# Edits to a minibinder against a bacterial DinB family protein

Target, a bacterial DinB family protein: MNESILREQLVSQLEGGQAYLPVREIFEGFPVECAGVRIDSIRHTPWELLEHLRIAQWDILQFTIDPAHVTPPWPDEHWPKKSAPESVDAWQASVDAFLSELEDVKKLARSLEPPLFEKIPHGSGQTYLREILLVADHNSHHLGQLLMLRRALEA

Starting binder: SIYDDFMQQLKDLLAQVKAGKIPARTNRAALIKILRQIHRAKSKLSKAEIARLAKQIVEVDDAVRAQEKAERIANGEKDRDDNERDADDF

A model of the two together, with the target as the first chain:
């Protein structure tokens, strides 16, 4: 079975750079002074999207690897309480945490264990593959929103 | 200075929003225009100046959000939390 090829494709999907910018590049030079502003009909600020990305990725990863993980109450605890970062440093700390945990998801995708097609023992039928795909899917969705906001500011 | 000019523009916009004579959509567009100008001039601003502008931007945005909410209520719409999520936006 070609799990090694599938694992390589999962890592590539998580990294970005195929259909959109590499994930790291979306954050480089981000207009942080605008991180707390809602633009036009988009209901989320850049801060809200970043924190949601961080929380959701963390939640999916922890559900996958830790039988004791308790998913925070949805939806409110999957989003930040404030629309803006406390500081420039808070923005950067959230970016660093999101990117660091993205590396952990890529590490899981590369690992020979657990097998991708097996069900997570403490889940309700989810496979390891499904959870990794969910991270990639969810990240691409909200990173797309974030990039659109960035481009609107840079116009 | 370019910093002083941006800070004054943000303070003037805040006063305009609080006066309540200009529709929220116009104030929102004005805020976005200032944000784009700050971004284009970012290399001419210190880290400390950017941080001070960011705080002022949040204050203006909060005022515009309050105006947007008041306009929705005045138009007979239900009071909706600005942070309310669409059911399909996970």
């Amino acid at each position: 079975m070609n799990e090694s090829i599938l694992r390589e494709q999962l890592v590539s999907q998580l990294e970005g750079g195929q259909a959109y910018l590499p994930v790291r590049e979306i954050f480089e030079g981000f207009p942080v002074e605008c991180a707390g502003v809602r633009i036009d009909s988009i209901r989320h600020t850049p801060w809200e999207l970043l924190e949601h990305l961080r929380i959701a990725q963390w939640d999916i990863l922890q559900f996958t690897i830790d039988p004791a993980h308790v998913t925070p109450p949805w939806p409110d605890e999957h989003w930040p309480k404030k629309s803006a970062p406390e500081s420039v440093d808070a923005w950067q700390a959230s970016v660093d945490a999101f990117l660091s945990e993205l590396e952990d998801v890529k590490k899981l995708a590369r690992s020979l264990e657990p097998p991708l097609f097996e069900k997570i023992p403490h889940g309700s039928g989810q496979t390891y593959l499904r959870e990794i795909l969910l991270v990639a899917d969810h990240n691409s969705h909200h990173l797309g929103q974030l990039l659109m906001l960035r481009r609107a500011l840079e116009a | 200075s370019i910093y002083d000019d941006f800070m004054q523009q943000l303070k003037d916009l805040l006063a305009q929003v609080k006066a309540g004579k200009i529709p929220a959509r116009t104030n929102r567009a004005a805020l976005i225009k200032i944000l784009r100008q700050i971004h284009r001039a970012k290399s001419k601003l210190s880290k400390a100046e950017i941080a001070r502008l960011a705080k002022q931007i949040v204050e203006v945005d909060d005022a515009v959000r309050a105006q947007e909410k008041a306009e929705r209520i005045a138009n007979g719409e239900k009071d909706r939390d600005d942070n309310e999520r669409d059911a399909d936006d996970f």

All structures and changes in binding described here were computed, and none was confirmed by measurement.

## I32V, D61N and R65Y

In the variant combining I32V, D61N and R65Y, predicted recognition of the target was far better. The binder repositioned, and on its second helix V32 met target A155, where isoleucine had only grazed target I39. On the third helix, N61 kept the aspartate's contact with target V37 and added a hydrogen bond to the target R38 backbone, for which an amide can serve as donor. Binder R65 had faced the like charge of target R38, whereas the neutral tyrosine lay against target R38, I39 and D40. No single edit could be credited, and all three were carried forward as the current lead.

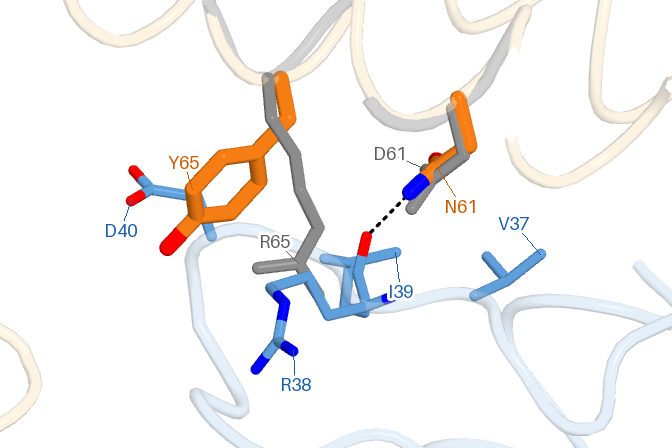
R65Y and D61N near target V37, R38, I39 and D40, with the old binder laid onto the new pose, old side chains in gray, new ones in orange and target residues in blue. Each close-up shows one of several predicted models, with close polar atoms joined by dashes; the text goes by what most predictions agree on, which may be fewer bonds.

## I57M

I57M, on the third helix, was predicted to make the binder bind much worse. Methionine touched target E33 just as isoleucine had, but the binder moved. Its R28 gained a hydrogen bond to the target R38 backbone, while its I38 left target E33, its H39 left target P31 and its R36 lost the bond to target A155. In this setting the longer side chain seemed to unsettle the second helix without finding a new partner, and it was not kept.

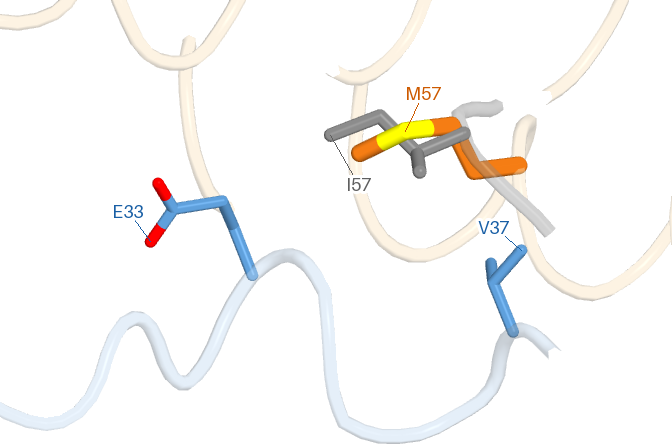
I57M beside target E33 and V37.

## I57P and D86E

The computed effect of I57P with D86E was strongly unfavorable. Binder I57 had rested against target E33, and binder D86 had been only loosely near target R43 and H44. The variant could not be placed reliably, so its contacts were unknown. Proline tends to break helices, making I57P a plausible cause, though not an isolated one. The current lead stood.

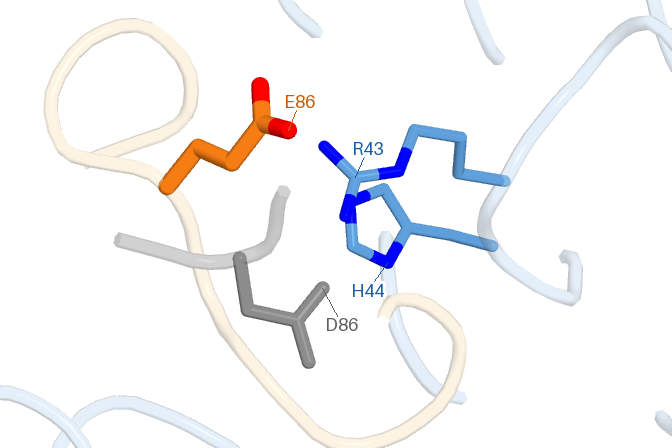
D86E near target R43 and H44.

## R28W, R36F and N61Q

The predicted effect of R28W, R36F and N61Q together was much weaker binding, and no dependable model of the complex emerged. Binder R28 had barely reached the target, but binder R36 and N61 had hydrogen-bonded to the backbone of target A155 and R38, respectively. Phenylalanine cannot make such a bond, and glutamine holds its amide farther out. Either edit, or the bulky tryptophan, might have been responsible. All were dropped.

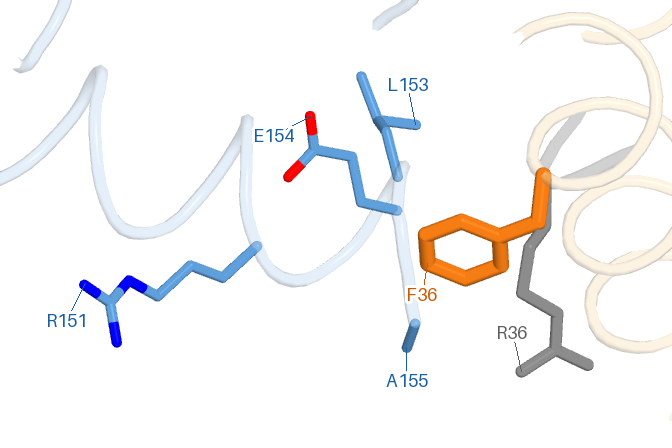
R36F near target R151, L153, E154 and A155, with the variant laid onto the earlier design's pose.

## A54R, Y65W and F90Q

When the binder was modified by A54R, Y65W and F90Q, its predicted affinity fell sharply. Binder A54 had sat against target E33, binder Y65 along target R38 to D40, and the binder's terminal F90 against target W74. Crowding at the first two sites or loss of the aromatic contact at the third could have mattered, but the variant's placement was too uncertain to tell. It was set aside.

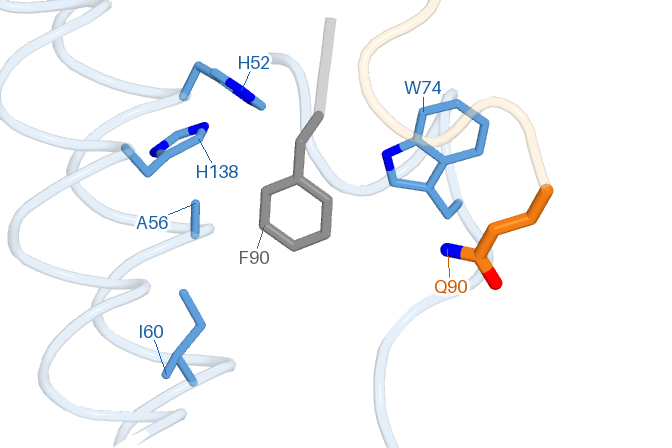
F90Q near target H52, A56, I60, W74 and H138, with the variant laid onto the earlier design's pose.

## L35A

With L35A in place, modelled binding was much weaker than for the current lead. This second-helix leucine had leaned on target C34, whereas alanine scarcely reached target C34 or V37. The binder shifted, its I38 left target E33, and its K47 lost a salt bridge to target D89. Trimming the leucine apparently gave up nonpolar contact without adequate compensation in this sequence, so L35 stayed.

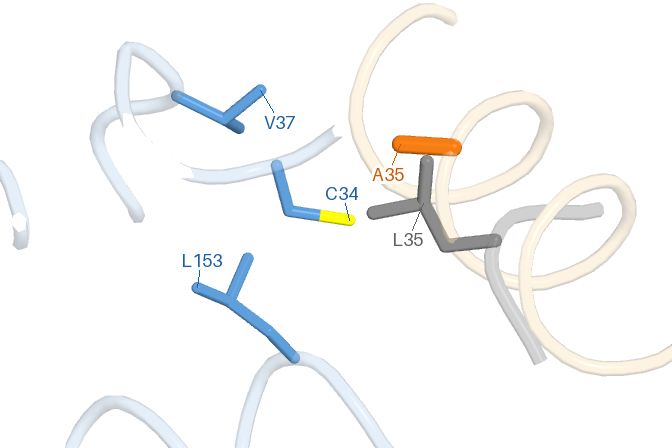
L35A beside target C34, V37 and L153.

## K42H

In the K42H variant, computed recognition of the target was far poorer. The lysine, on the second helix, had hydrogen-bonded to the target F30 backbone, while histidine only brushed target E33. A salt bridge from binder R80 to target D40 also disappeared. The shorter, mostly uncharged side chain probably lacked the reach and charge suited to this spot. Lysine was retained.

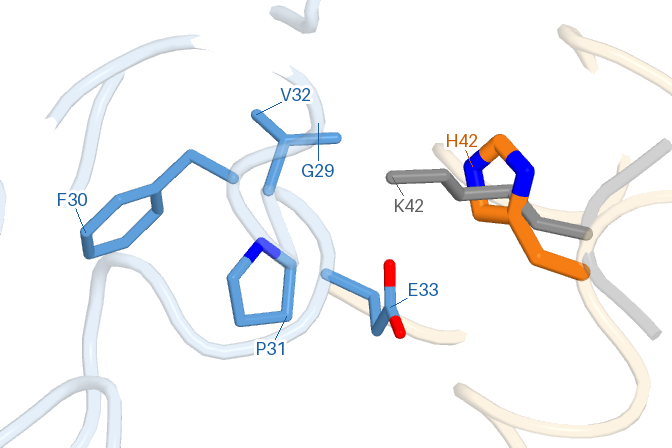
K42H beside target G29, F30, P31, V32 and E33.

## R85Q, D86E and F90W

R85Q, D86E and F90W, near the binder's C terminus, were together predicted to make it bind much worse. Yet Q85 gained a hydrogen bond to the target R43 backbone and contact with target H44, E86 reached target W79, and W90 preserved the contact with target W74. Since the old residues at 85 and 86 had hardly engaged the target, the contacts did not explain the loss. The current lead was unchanged.

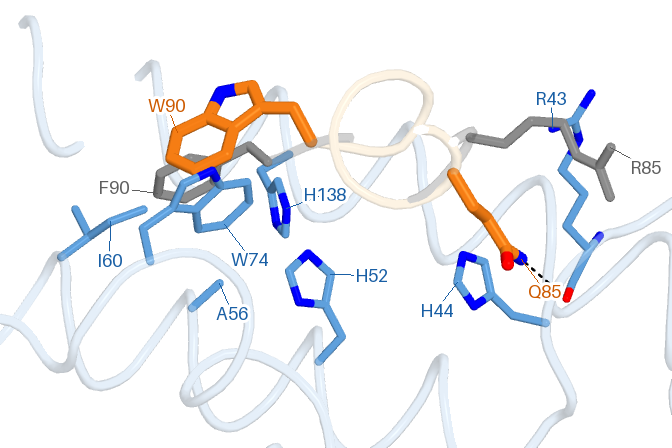
F90W and R85Q near target R43, H44, H52, W74 and H138.

## R36F, I57S and D89S

The predicted effect of R36F, I57S and D89S on binding was very unfavorable, and the variant had no trustworthy placement. The replaced residues had contacted target A155, E33 and H142, respectively. Both variants containing R36F had now fared badly, consistent with a need for a hydrogen-bond donor there, but each carried other edits. None of these three was kept.

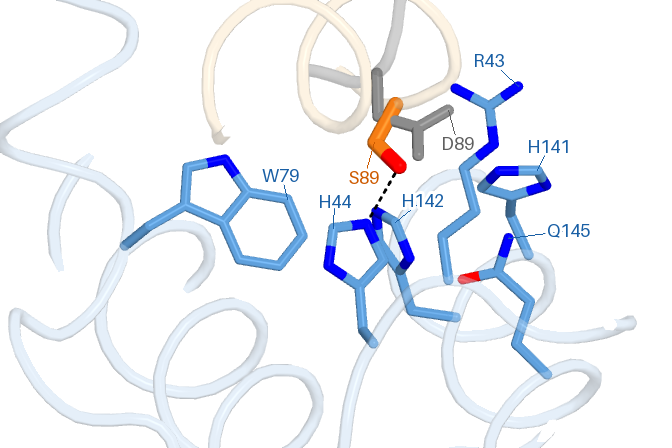
D89S near target R43, H44, W79, H141, H142 and Q145.

## N61V and D82Q

The predicted result of N61V with D82Q was far weaker binding. Valine touched target G36 but gave up the asparagine's contact with target V37 and its bond to the target R38 backbone. Binder residue 82 moved from the fringe of target R43 onto target P75 as the binder resettled. Losing the amide at 61 was a reasonable explanation, although D82Q could have contributed. Both edits were discarded.

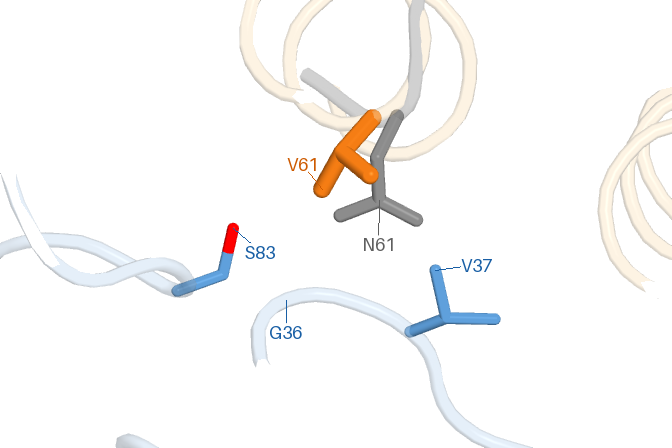
N61V near target G36, V37 and S83, with the old binder laid onto the new pose.

## K47R and Y65H

After modification by K47R and Y65H, the binder's computed affinity dropped steeply. R47 found no lasting partner, whereas lysine had paired with target D89. H65 hydrogen-bonded to target R38 but lacked the tyrosine's broad contact with target R38 to D40. The binder also shifted, and its N61 lost the bond to the target R38 backbone. These losses probably outweighed the new bonds, and the current lead remained.

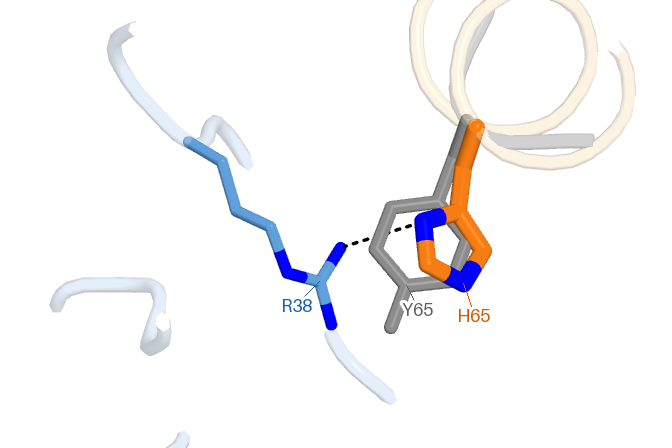
Y65H beside target R38, with the old binder laid onto the new pose.

## L35A and Y65R

With L35A and Y65R in place, predicted binding was stronger than for the current lead. A35 again scarcely reached target C34 and V37. In the shifted complex, the restored R65 was still near the like charge of target R38, but it now formed a salt bridge with target E48 and a hydrogen bond to the target R43 backbone. Binder R28 also bonded to the target R38 backbone.

Because L35A alone had been unfavorable, Y65R made the difference between those two variants. The starting R65 had lacked these partners, so arginine's value seemed to depend on a placement that let it reach them. This variant became the current lead.

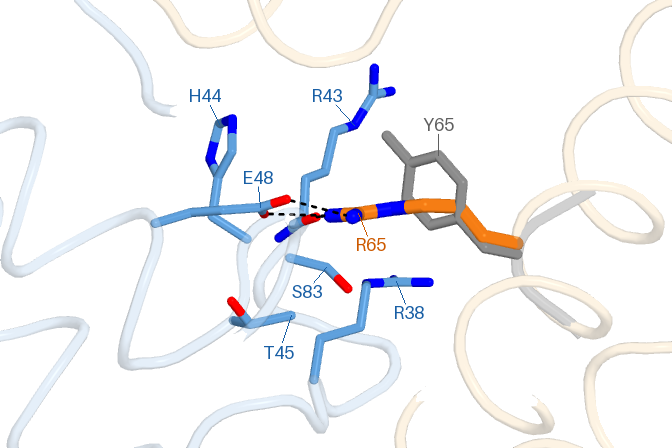
Y65R among target R38, R43, H44, T45, E48 and S83, with the old binder laid onto the new pose.

## R25T

In the R25T variant, modelled recognition of the target was much poorer. Threonine, on the second helix, could not keep the arginine's salt bridge to target D40. The distant fourth helix also rearranged: binder D82 lost its salt bridge to target R43 and binder N83 its bond to target H44, while the backbone of binder F90 gained bonds to target histidines. The loss might therefore have reflected more than the local charge pair. R25 was retained.

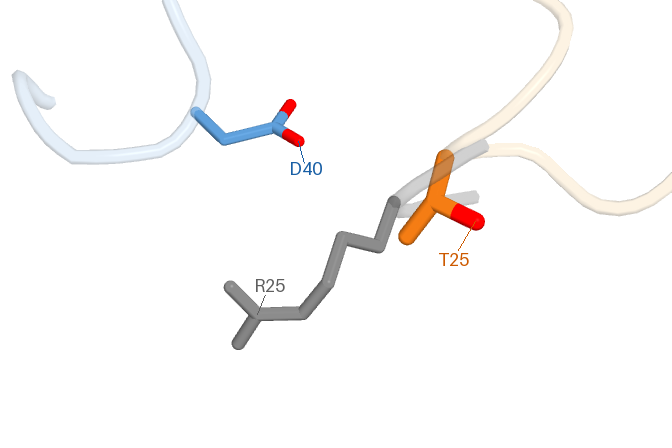
R25T beside target D40.

## R85K

R85K, on the fourth helix, was predicted to make the binder bind far worse. Arginine had lain against target R43 despite their shared charge, and lysine barely reached it. Binder R65 also lost its bond to the target R43 backbone. Flat guanidinium groups can stack on one another, which might explain why preserving the charge was not enough. The edit was not adopted.

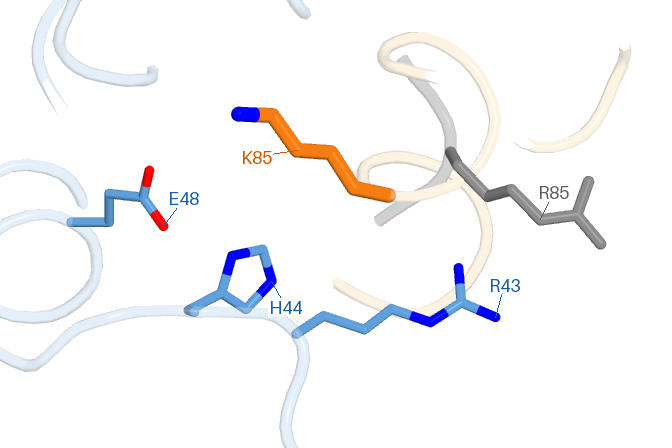
R85K near target R43, H44 and E48, with the old binder laid onto the new pose.

## D86N

The computed effect of D86N was markedly unfavorable. Aspartate had sat loosely near target H44, W79 and H142, and asparagine settled more closely against target W79. Elsewhere, binder R65 lost its bond to the target R43 backbone and binder I50 left target E33. The local contacts offered no clear reason for so large a drop. D86 stayed.

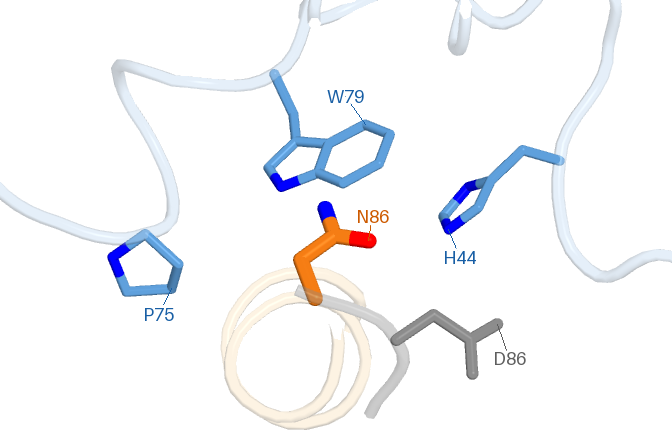
D86N near target H44, P75 and W79, with the old binder laid onto the new pose.

## K42M, E84Y and A87V

The computed effect of K42M, E84Y and A87V was much weaker binding, with no reliable arrangement of the complex. Binder K42 had by now formed a salt bridge with target E33, which methionine could not reproduce. Binder E84 had skimmed target P75 and binder A87 had rested on target W74, so added bulk there was another possible cause. The result agreed with K42H in favoring lysine, and the current lead was kept.

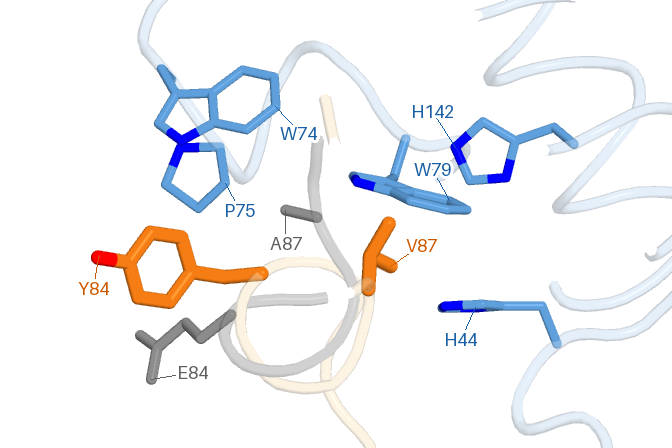
E84Y and A87V near target H44, W74, P75, W79 and H142.

## I57M alongside A35 and R65

When I57M was applied to the lead carrying A35 and R65, predicted affinity rose greatly. Isoleucine had only grazed target E33 and V37 here, but methionine lay against target E33, C34 and V37. Binder N61 regained its contact with target V37 and its bond to the target R38 backbone.

The same edit had been strongly unfavorable alongside L35 and Y65. Methionine plausibly filled space beside target C34 that L35A had opened, although the altered placement with R65 could also have helped. This variant became the current lead.

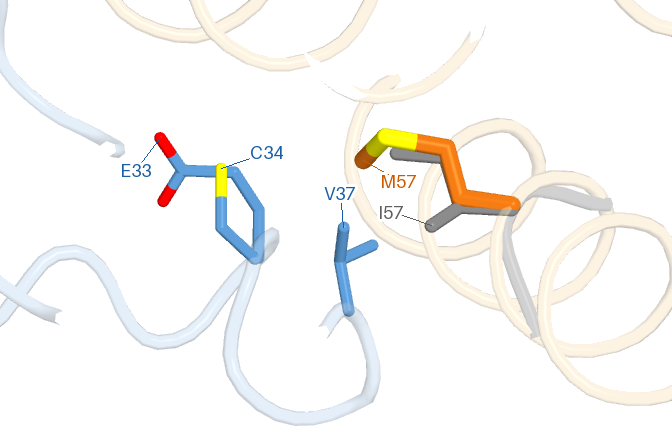
I57M beside target E33, C34 and V37.

## R25A, I50N and A54S

With R25A, I50N and A54S in place, predicted binding was about the same as for the current lead. Binder R25 had already drifted to the edge of target D40, which might explain why its removal was tolerated here, unlike in R25T. N50 gave up the isoleucine's contact with target E33, while S54 stayed against that residue and added a hydrogen bond to its backbone. Loss and gain may have cancelled, and the edits were not carried forward.

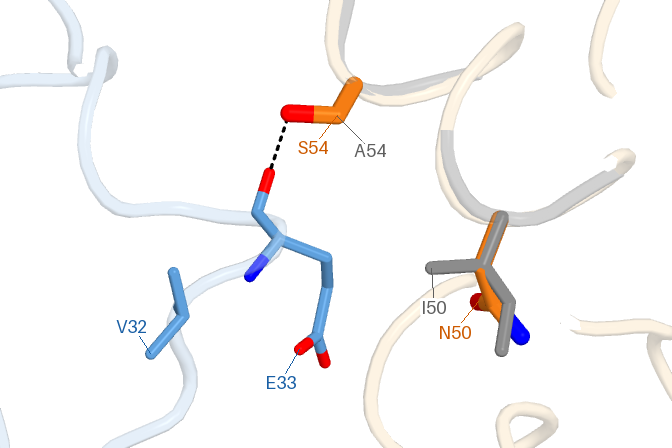
A54S and I50N beside target V32 and E33.

## The final design and what the target favors

The best design overall carried I32V, L35A, I57M and D61N, with position 65 back at arginine. It was predicted to bind far better than the starting binder, through a confidently modelled interface.

Final binder: SIYDDFMQQLKDLLAQVKAGKIPARTNRAALVKIARQIHRAKSKLSKAEIARLAKQMVEVNDAVRAQEKAERIANGEKDRDDNERDADDF

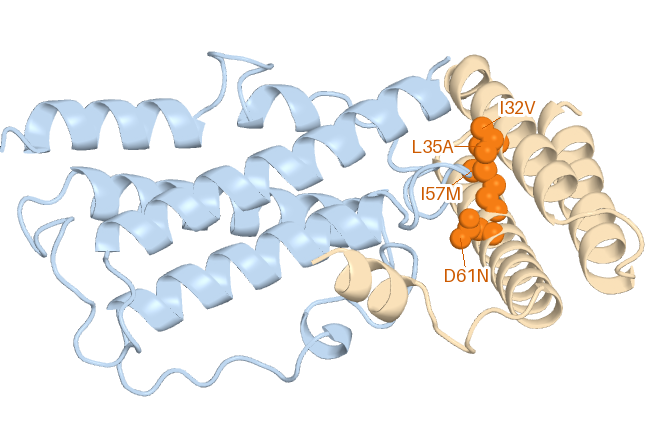
The whole final complex, with the target in pale blue, the binder in pale orange and side chains that differ from the start as orange spheres.

The predictions favored close coverage of the target loop from E33 to R38. Binder M57 supplied a long, flexible nonpolar side chain against target C34 and V37, but helped only alongside A35 and R65. They also favored hydrogen-bond donors facing exposed target backbone: binder N61 and R28 at target R38, and binder R36 and R40 at target A152 and A155. Support for these came from contacts and combined edits, not from single substitutions.

Long, positive side chains suited the acidic sites, with binder K42 pairing with target E33 and binder R65 with target E48. On the fourth helix, the predictions preferred arginine at binder 85 against target R43, and aspartate at binder 86 beside target H44 and W79. Binder positions 25, 50 and 54 tolerated a joint change in the final sequence.

The predictions argued against replacing binder K42, against seemingly conservative swaps at binder 85 and 86, and against L35A or I57M alone while L35 and Y65 were present. Less certainly, they disfavored proline in the third helix and phenylalanine at binder 36. Added contacts were not enough to signal stronger predicted binding, and an edit rejected in one sequence could be favored once its neighbors had changed.